Side-chain chemistry of a minibinder for a Mucorineae cyclin-domain protein

The site on this cyclin N-terminal domain-containing protein from Mucorineae poses a problem of mixed chemistry. Its helices present aliphatic and aromatic side chains interspersed with arginines and carboxylates, so a binder has to cover the nonpolar surface while leaving each charge either a partner or access to water.

The target sequence is: MEELMKTKRPIRTTATAIIYYHRFKAFISEKEKVIHVDGSINAEDAINANEELLATTCLQLACKATEVPRKVRDLVNVGYRYYHSDGSTLDVDESYFKMRASLVTTELLLVRALGFDLEVELPFAYCLNVLRGLASIRYFMMDETKKYSRKQQHYPPAQKEIWKRMETDMSPEMSAIARLAWVYIWDSLCSPKIALSHPVPVIGLGCLYLALRTLQTEMSMNMNEYVDLWGASENMSVQAVRDFITDFLEFHDRISLSESQ

The starting design, an 88-residue minibinder, is: SEEELEELTEELYEELYEEFVKREGKDSPMAKKVKENKDVVKVLIKKALLKTGFNVTIEELVKLIKKVFGVSAYFPLYNFLKEFFDNE

A model of the two together, with the target as the first chain:
Amino acid sequence: MEELMKTKRPIRTTATAIIYYHRFKAFISEKEKVIHVDGSINAEDAINANEELLATTCLQLACKATEVPRKVRDLVNVGYRYYHSDGSTLDVDESYFKMRASLVTTELLLVRALGFDLEVELPFAYCLNVLRGLASIRYFMMDETKKYSRKQQHYPPAQKEIWKRMETDMSPEMSAIARLAWVYIWDSLCSPKIALSHPVPVIGLGCLYLALRTLQTEMSMNMNEYVDLWGASENMSVQAVRDFITDFLEFHDRISLSESQ
Amino acid sequence: SEEELEELTEELYEELYEEFVKREGKDSPMAKKVKENKDVVKVLIKKALLKTGFNVTIEELVKLIKKVFGVSAYFPLYNFLKEFFDNE
Repeated sequence: MEELMKTKRPIRTTATAIIYYHRFKAFISEKEKVIHVDGSINAEDAINANEELLATTCLQLACKATEVPRKVRDLVNVGYRYYHSDGSTLDVDESYFKMRASLVTTELLLVRALGFDLEVELPFAYCLNVLRGLASIRYFMMDETKKYSRKQQHYPPAQKEIWKRMETDMSPEMSAIARLAWVYIWDSLCSPKIALSHPVPVIGLGCLYLALRTLQTEMSMNMNEYVDLWGASENMSVQAVRDFITDFLEFHDRISLSESQ
Repeated sequence: SEEELEELTEELYEELYEEFVKREGKDSPMAKKVKENKDVVKVLIKKALLKTGFNVTIEELVKLIKKVFGVSAYFPLYNFLKEFFDNE
């Protein structure tokens, strides 16, 4: 439980950086490549060719956008270490200063490529809302009236308090369901198709549903009832959740085939 | 019995973790996932034991765990971002 709470702080920043990365890649794929008469390429195509610079810039912009700024030196040093597998650290030299200058320029170009729209909605909150509701229902261990209520639950206590209750009062399976739902949300965000084309609430509820089904938790409701209960405030269709699950499973199958090779 | 199931589950978890360390290394993404998500892994082991009548092999558990955790473990951008924040 403590580990899950620790990852929450970087969750928004990390997920935002991944969304910026995917949106930039989508921008590049829709954009026509231009090769100038002198053989040069435009700045955005040059950034796209430099994975270290792009990833580091996405992180920098996300840190600023989520109000957890980091020192440029720290960003450059970690990016260098990760993308240069010899284990050395980047010393203060001309390479460091060039990278720092490149980050400043690239950040401006990234903001422009994103259309100056830096706000990112994330699926974690929607998943958490359902977990809060499930925790409340678990205390009563279900009578039939709660199964059929479409009324939204009261907003549950603060996120920290919910995790404390899960650790103290909930079964170990509910804690595992929450952790697996988080894993599935990260998997979903790693797929540009899923992250950019499915509604954020659908990703959140879909991932939790998949975690419940993966862990074979007894559910008193089917997918239709699940979506009706938790998706009504978002006008969510069952078909939207089915479409998400189809893409999610296809993405997992693709990765599994790659591993077996 | 419930106590025997929990004991066997813990033993299989430790054996499974050591198997991932043996195959891929202590610092590998999969070994880290198994360590970080012990509660999920233990639930999966218990369900596998109950489903098979306590007849599950370590190889079957390795395959199950790879199916559940293998996607984000191999995504470079996610691993870069996670490493950055884990080292703060």

Every structure and every judgment about binding here comes from computation, with no experimental measurement behind it.

The starting binder meets the target mainly through three helices. Helix 3 lies against target Ala176, Arg179, Leu180 and Leu215, and helix 4 against target Val183, Asp187 and the stretch from Phe251 to Glu259. Helix 5 covers a largely hydrophobic target surface that includes Ile18, Leu59 and Val78. Each candidate is made from the working design, meaning the best so far, and is compared with it.

1. The first candidate changes binder valine 40 to glutamate. The valine, in helix 3, rests against target Ala176, Arg179 and Leu180. The result is a far poorer predicted binder, and the starting design is kept. No reliable bound arrangement emerges, so there are no new contacts to inspect. A glutamate might seem a natural partner for the arginine, but the likely difficulty is that it must shed water to sit between an alanine and a leucine.

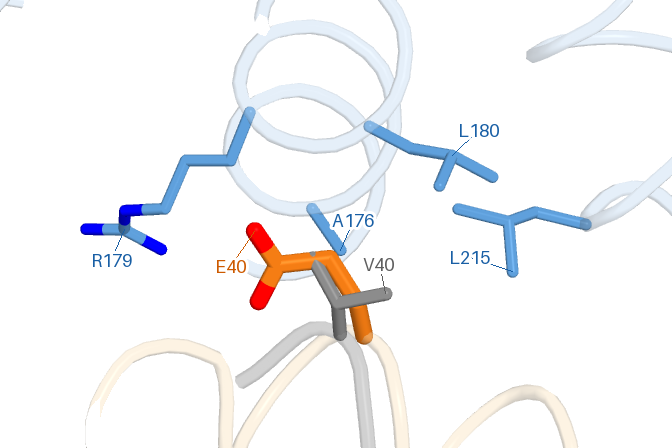
Binder valine 40 to glutamate, with the old side chain in gray, the new one in orange, and target Ala176, Arg179, Leu180 and Leu215 in blue. Throughout, dashed lines are the polar contacts of just the one model drawn; the discussion ignores those that don't recur across predictions.

2. Two binder substitutions come together: phenylalanine 69 to tryptophan and phenylalanine 80 to leucine. Phe69, in helix 4, touches target Val183, while Phe80, in helix 5, is surrounded by target Ala55, Thr56, Leu59, Val78, Gly79, Tyr82 and Tyr83. The pair is predicted to weaken binding greatly and is dropped. The complex can no longer be modelled with confidence. Tryptophan may crowd its site, or leucine may underfill the space of the ring it replaces, but the two effects cannot be separated.

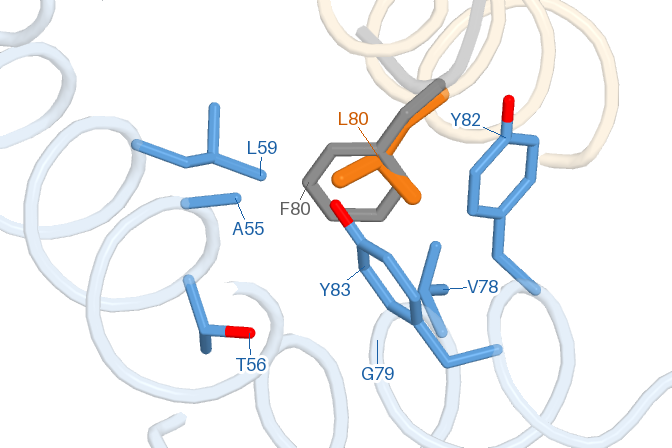
Binder phenylalanine 80 to leucine, among target Ala55, Thr56, Leu59, Val78, Gly79, Tyr82 and Tyr83.

3. In binder helix 3, the substitution is lysine 47 to histidine. The lysine only grazes target Leu215 and Gln216. Predicted binding is essentially unchanged, so lysine stays. The histidine lies against target Leu215, Gln216 and Thr217 and hydrogen-bonds to the Leu215 backbone. These added contacts may do little more than replace interactions with water.

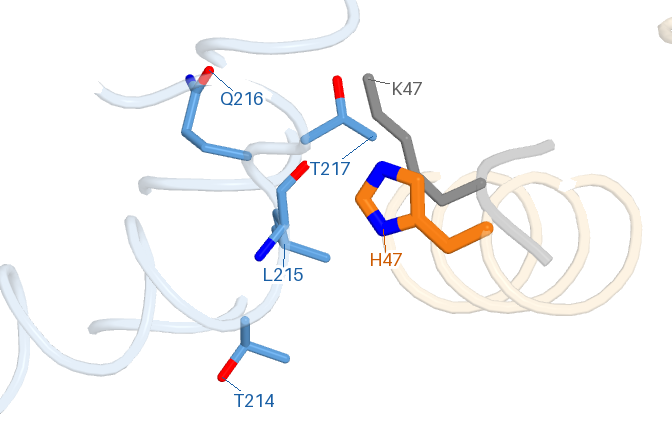
Binder lysine 47 to histidine, beside target Thr214, Leu215, Gln216 and Thr217.

4. This candidate takes asparagine 87 to glutamate at the end of binder helix 5, where the asparagine has no persistent contact with the target. The substitution is computed to be neutral and is not retained. The glutamate does form a salt bridge with target Arg81. Near a chain end, the cost of ordering and partly desolvating two flexible side chains could well cancel their attraction.

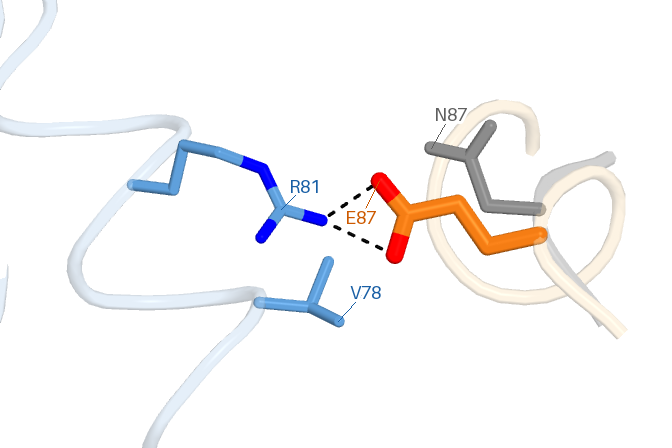
Binder asparagine 87 to glutamate, with target Val78 and Arg81.

5. Also in binder helix 5 is phenylalanine 85 to valine, replacing a ring that contacts target Pro10, Thr13 and Leu59. The candidate is about as good a predicted binder as the working design, which keeps its phenylalanine. Valine reaches only target Pro10. Elsewhere, binder Tyr78 picks up target Cys190, and binder Phe80 loses target Leu59. Either the ring at position 85 contributes little, or small adjustments along the helix make up for its absence.

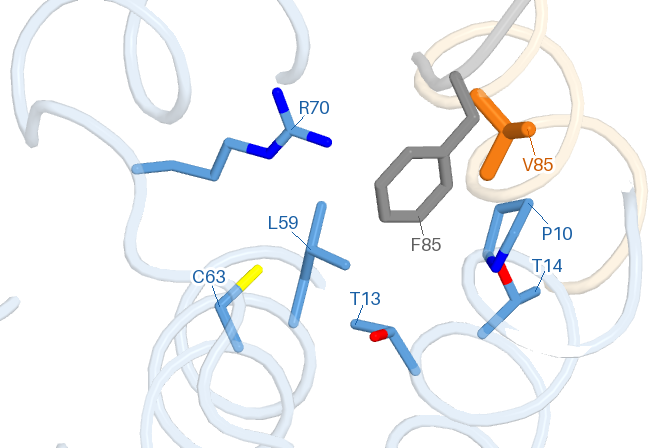
Binder phenylalanine 85 to valine, with target Pro10, Thr13, Thr14, Leu59, Cys63 and Arg70.

6. Binder valine 40 to tryptophan is paired with proline 76 to valine. Val40 sits on target Ala176, Arg179 and Leu180, and Pro76, at the start of helix 5, makes a backbone hydrogen bond to target Tyr82. Together they are expected to hurt severely, and neither is carried forward. The binder finds no trustworthy placement. If position 40 needs a small nonpolar residue, that would account for both the glutamate and tryptophan results, although losing a proline that may set the start of helix 5 could also be responsible here.

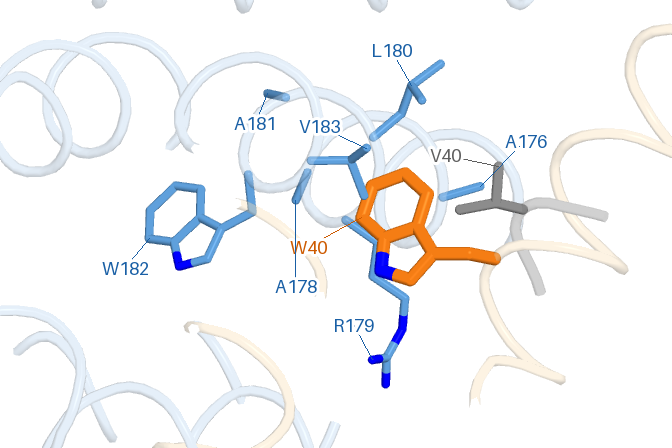
Binder valine 40 to tryptophan, superimposed on the working design's pose, with target Ala176, Ala178, Arg179, Leu180, Ala181, Trp182 and Val183.

7. The next substitution is phenylalanine 69 to leucine, at the position in binder helix 4 that leans on target Val183. This is a far better predicted binder and becomes the working design. Leucine keeps the Val183 contact, while binder Val68 now reaches target Leu180 and binder Ser72 settles against target Asp187. Since the new contacts belong to the neighbours, a reasonable inference is that the aromatic ring holds helix 4 slightly off the surface and a smaller side chain lets it seat.

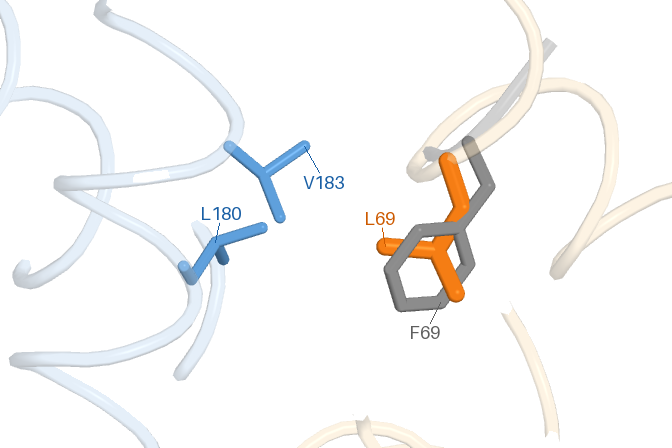
Binder phenylalanine 69 to leucine, opposite target Leu180 and Val183.

8. Two residues along the same binder helix comes valine 71 to leucine. The valine nestles among target Asp187, Phe251, His252 and Ile255. The substitution is computed to be unfavorable, so valine remains. Leucine touches the same residues, and the contacts alone do not explain the loss. Possibly the space already suits valine and takes an extra carbon only with strain.

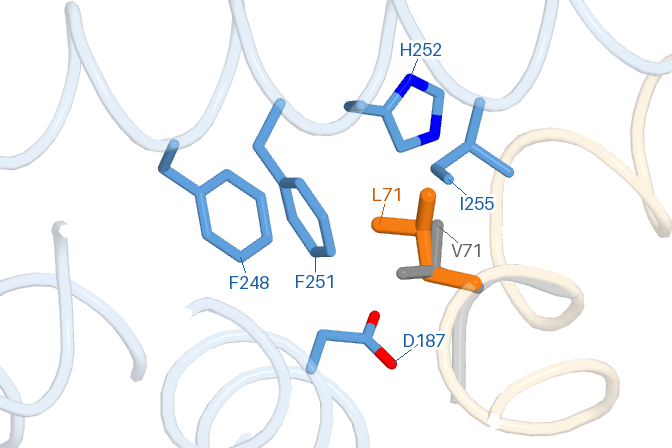
Binder valine 71 to leucine, among target Asp187, Phe248, Phe251, His252 and Ile255.

9. Binder leucine 69 to isoleucine alters the branching, but not the volume, of the side chain that meets target Val183. It is predicted to strengthen binding, and Ile69 enters the working design. Isoleucine still contacts Val183, while packing is lost between binder Ser72 and target Asp187 and between binder Tyr78 and target Ile18. Nothing in those contacts accounts for the gain, though a beta-branched shape may simply fit this spot more comfortably.

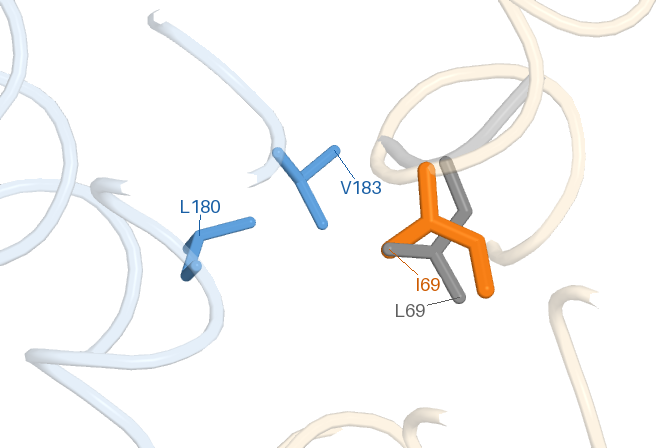
Binder leucine 69 to isoleucine, opposite target Leu180 and Val183.

10. This candidate combines binder tyrosine 74 to glutamine with lysine 82 to methionine. Tyr74, in helix 4, lies against target Glu259, and Lys82, in helix 5, holds its positive charge close to target Arg9. The combination is expected to help, and both substitutions are carried forward. Gln74 hydrogen-bonds to target Glu259 and touches Ile255, while Met82 fits against target Arg9, Thr14 and Trp186. Relief of charge repulsion and a better polar partner for the carboxylate are both plausible reasons, and neither can be credited alone.

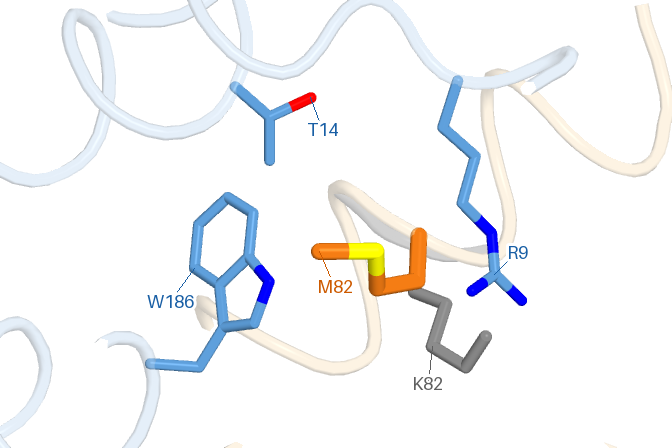
Binder lysine 82 to methionine, with target Arg9, Thr14 and Trp186.

11. Within binder helix 4, leucine 64 to isoleucine accompanies glutamine 74 to lysine. Leu64 makes no lasting target contact, whereas Gln74 touches target Ile255 and hydrogen-bonds to Glu259. Predicted binding holds level, and the working design stands. Ile64 likewise stays clear of the target. Lys74 lies along target Ile255 and Glu259, making a hydrogen bond to the backbone of the former and a salt bridge with the latter. Unless the substitutions offset each other, an ion pair seems worth about as much here as a neutral hydrogen bond.

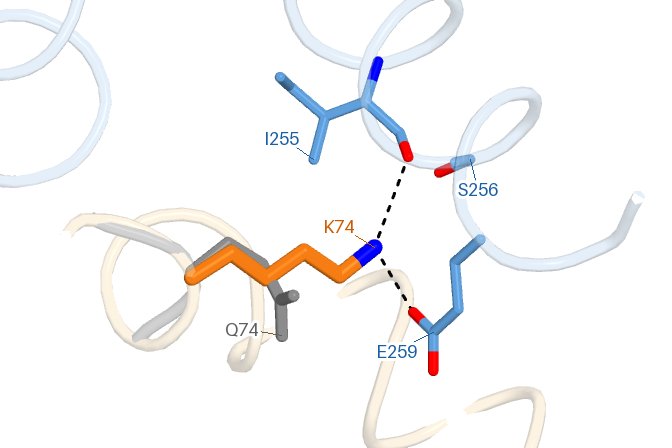
Binder glutamine 74 to lysine, beside target Ile255, Ser256 and Glu259.

12. Leucine 77 to phenylalanine enlarges a side chain in binder helix 5 that contacts target Ile18, Tyr21 and Ala55. It is expected neither to help nor to hurt, and leucine is kept. The ring retains those partners and adds target Ala17 and Cys58, but binder Met82 loses target Trp186. There appears to be room for the ring, with packing gained in one place perhaps paid for in another.

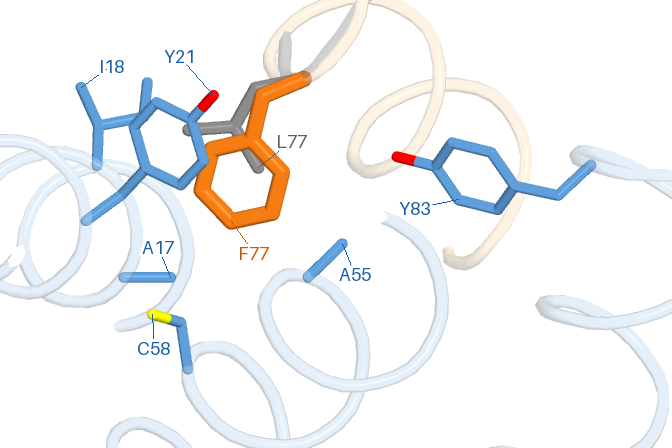
Binder leucine 77 to phenylalanine, among target Ala17, Ile18, Tyr21, Ala55, Cys58 and Tyr83.

13. In binder helix 3, the candidate carries aspartate 39 to glycine. The aspartate hydrogen-bonds to target Ser175, touches Ala176 and forms a salt bridge with Arg179. The computed effect on binding is negligible, and Asp39 stays. Glycine just brushes target Ala176, and binder Ile69 loses its contact with target Val183. The lost contacts do not explain so even a result, although the aspartate's polar bonds may barely repay its desolvation.

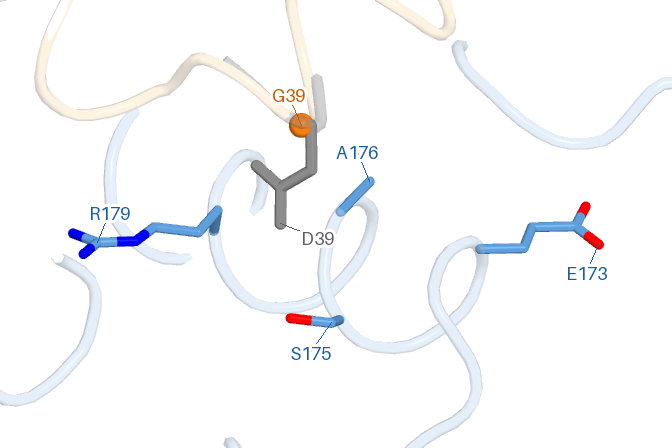
Binder aspartate 39 to glycine, with target Glu173, Ser175, Ala176 and Arg179.

14. Methionine 82 to glutamine puts an amide in binder helix 5 where the thioether side chain meets target Arg9, Thr14 and Trp186. The two designs are comparable predicted binders, so methionine is retained. Glutamine touches only target Arg9, and binder Phe85 loses its own contact with that arginine. Methionine's extra packing therefore looks dispensable, which suggests that any benefit at this position in candidate 10 comes from removing the positive charge.

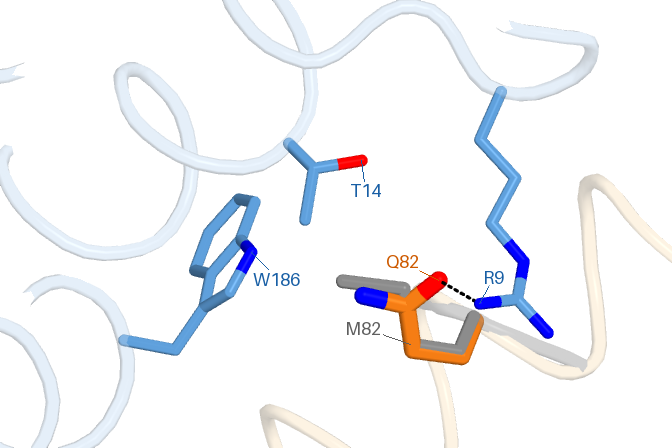
Binder methionine 82 to glutamine, with target Arg9, Thr14 and Trp186.

15. Binder lysine 67 to histidine is combined with phenylalanine 84 to tryptophan. Lys67, in helix 4, hydrogen-bonds through its backbone to target His252, and Phe84, in helix 5, sits among target Leu59, Arg70, Asp74, Leu75 and Val78. Binding is predicted to stay much the same, and neither substitution is adopted. His67 keeps the backbone bond, leans on target His252 and hydrogen-bonds to Ser256, while Trp84 has the same partners as the phenylalanine. Binder Glu83 replaces Asn79 against target Tyr82, binder Phe85 gains target Thr14, and binder Phe80 loses target Val78. The interface seems to absorb the larger ring by redistributing contacts.

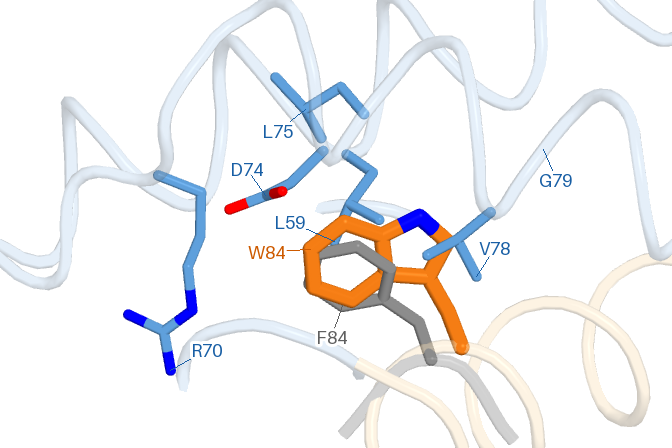
Binder phenylalanine 84 to tryptophan, among target Leu59, Arg70, Asp74, Leu75, Val78 and Gly79.

The best design overall is candidate 10, which differs from the start by phenylalanine 69 to isoleucine, tyrosine 74 to glutamine and lysine 82 to methionine. It is a far better predicted binder than the starting design, and its interface is modelled with confidence.

Its sequence is: SEEELEELTEELYEELYEEFVKREGKDSPMAKKVKENKDVVKVLIKKALLKTGFNVTIEELVKLIKKVIGVSAQFPLYNFLMEFFDNE

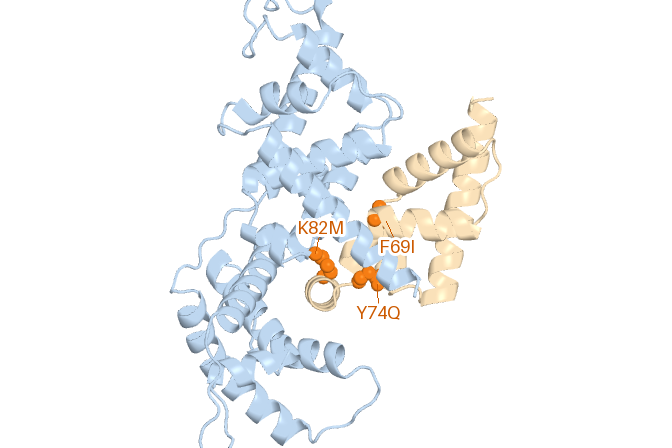
The whole final complex, with the target in pale blue, the binder in pale orange, and the substituted binder side chains Ile69, Gln74 and Met82 as orange spheres.

For this target, the predictions favor nonpolar side chains of closely matched size. Binder positions 40, 69 and 71 give the clearest evidence: valine at 40 against target Ala176 and Leu180, isoleucine ahead of leucine and well ahead of phenylalanine at 69 against target Val183, and valine over leucine at 71 beside target Phe251 and Ile255. Binder Leu77, Phe80, Leu81 and Phe84 supply the broad hydrophobic face of helix 5. Positions 77 and 84 accept larger aromatics without predicted gain, and Phe80 is prudent to keep, although it is never varied alone.

Around that core, the predictions favor a long hydrogen-bond donor at binder position 74, facing target Glu259, together with an uncharged residue at 82, beside target Arg9. They argue against a carboxylate at binder position 40, an aromatic ring at 69 and extra length at 71, and less certainly against bulk at 40 or loss of Pro76. Extra peripheral salt bridges and hydrogen bonds do little for predicted binding, so the fit of the nonpolar core deserves attention first.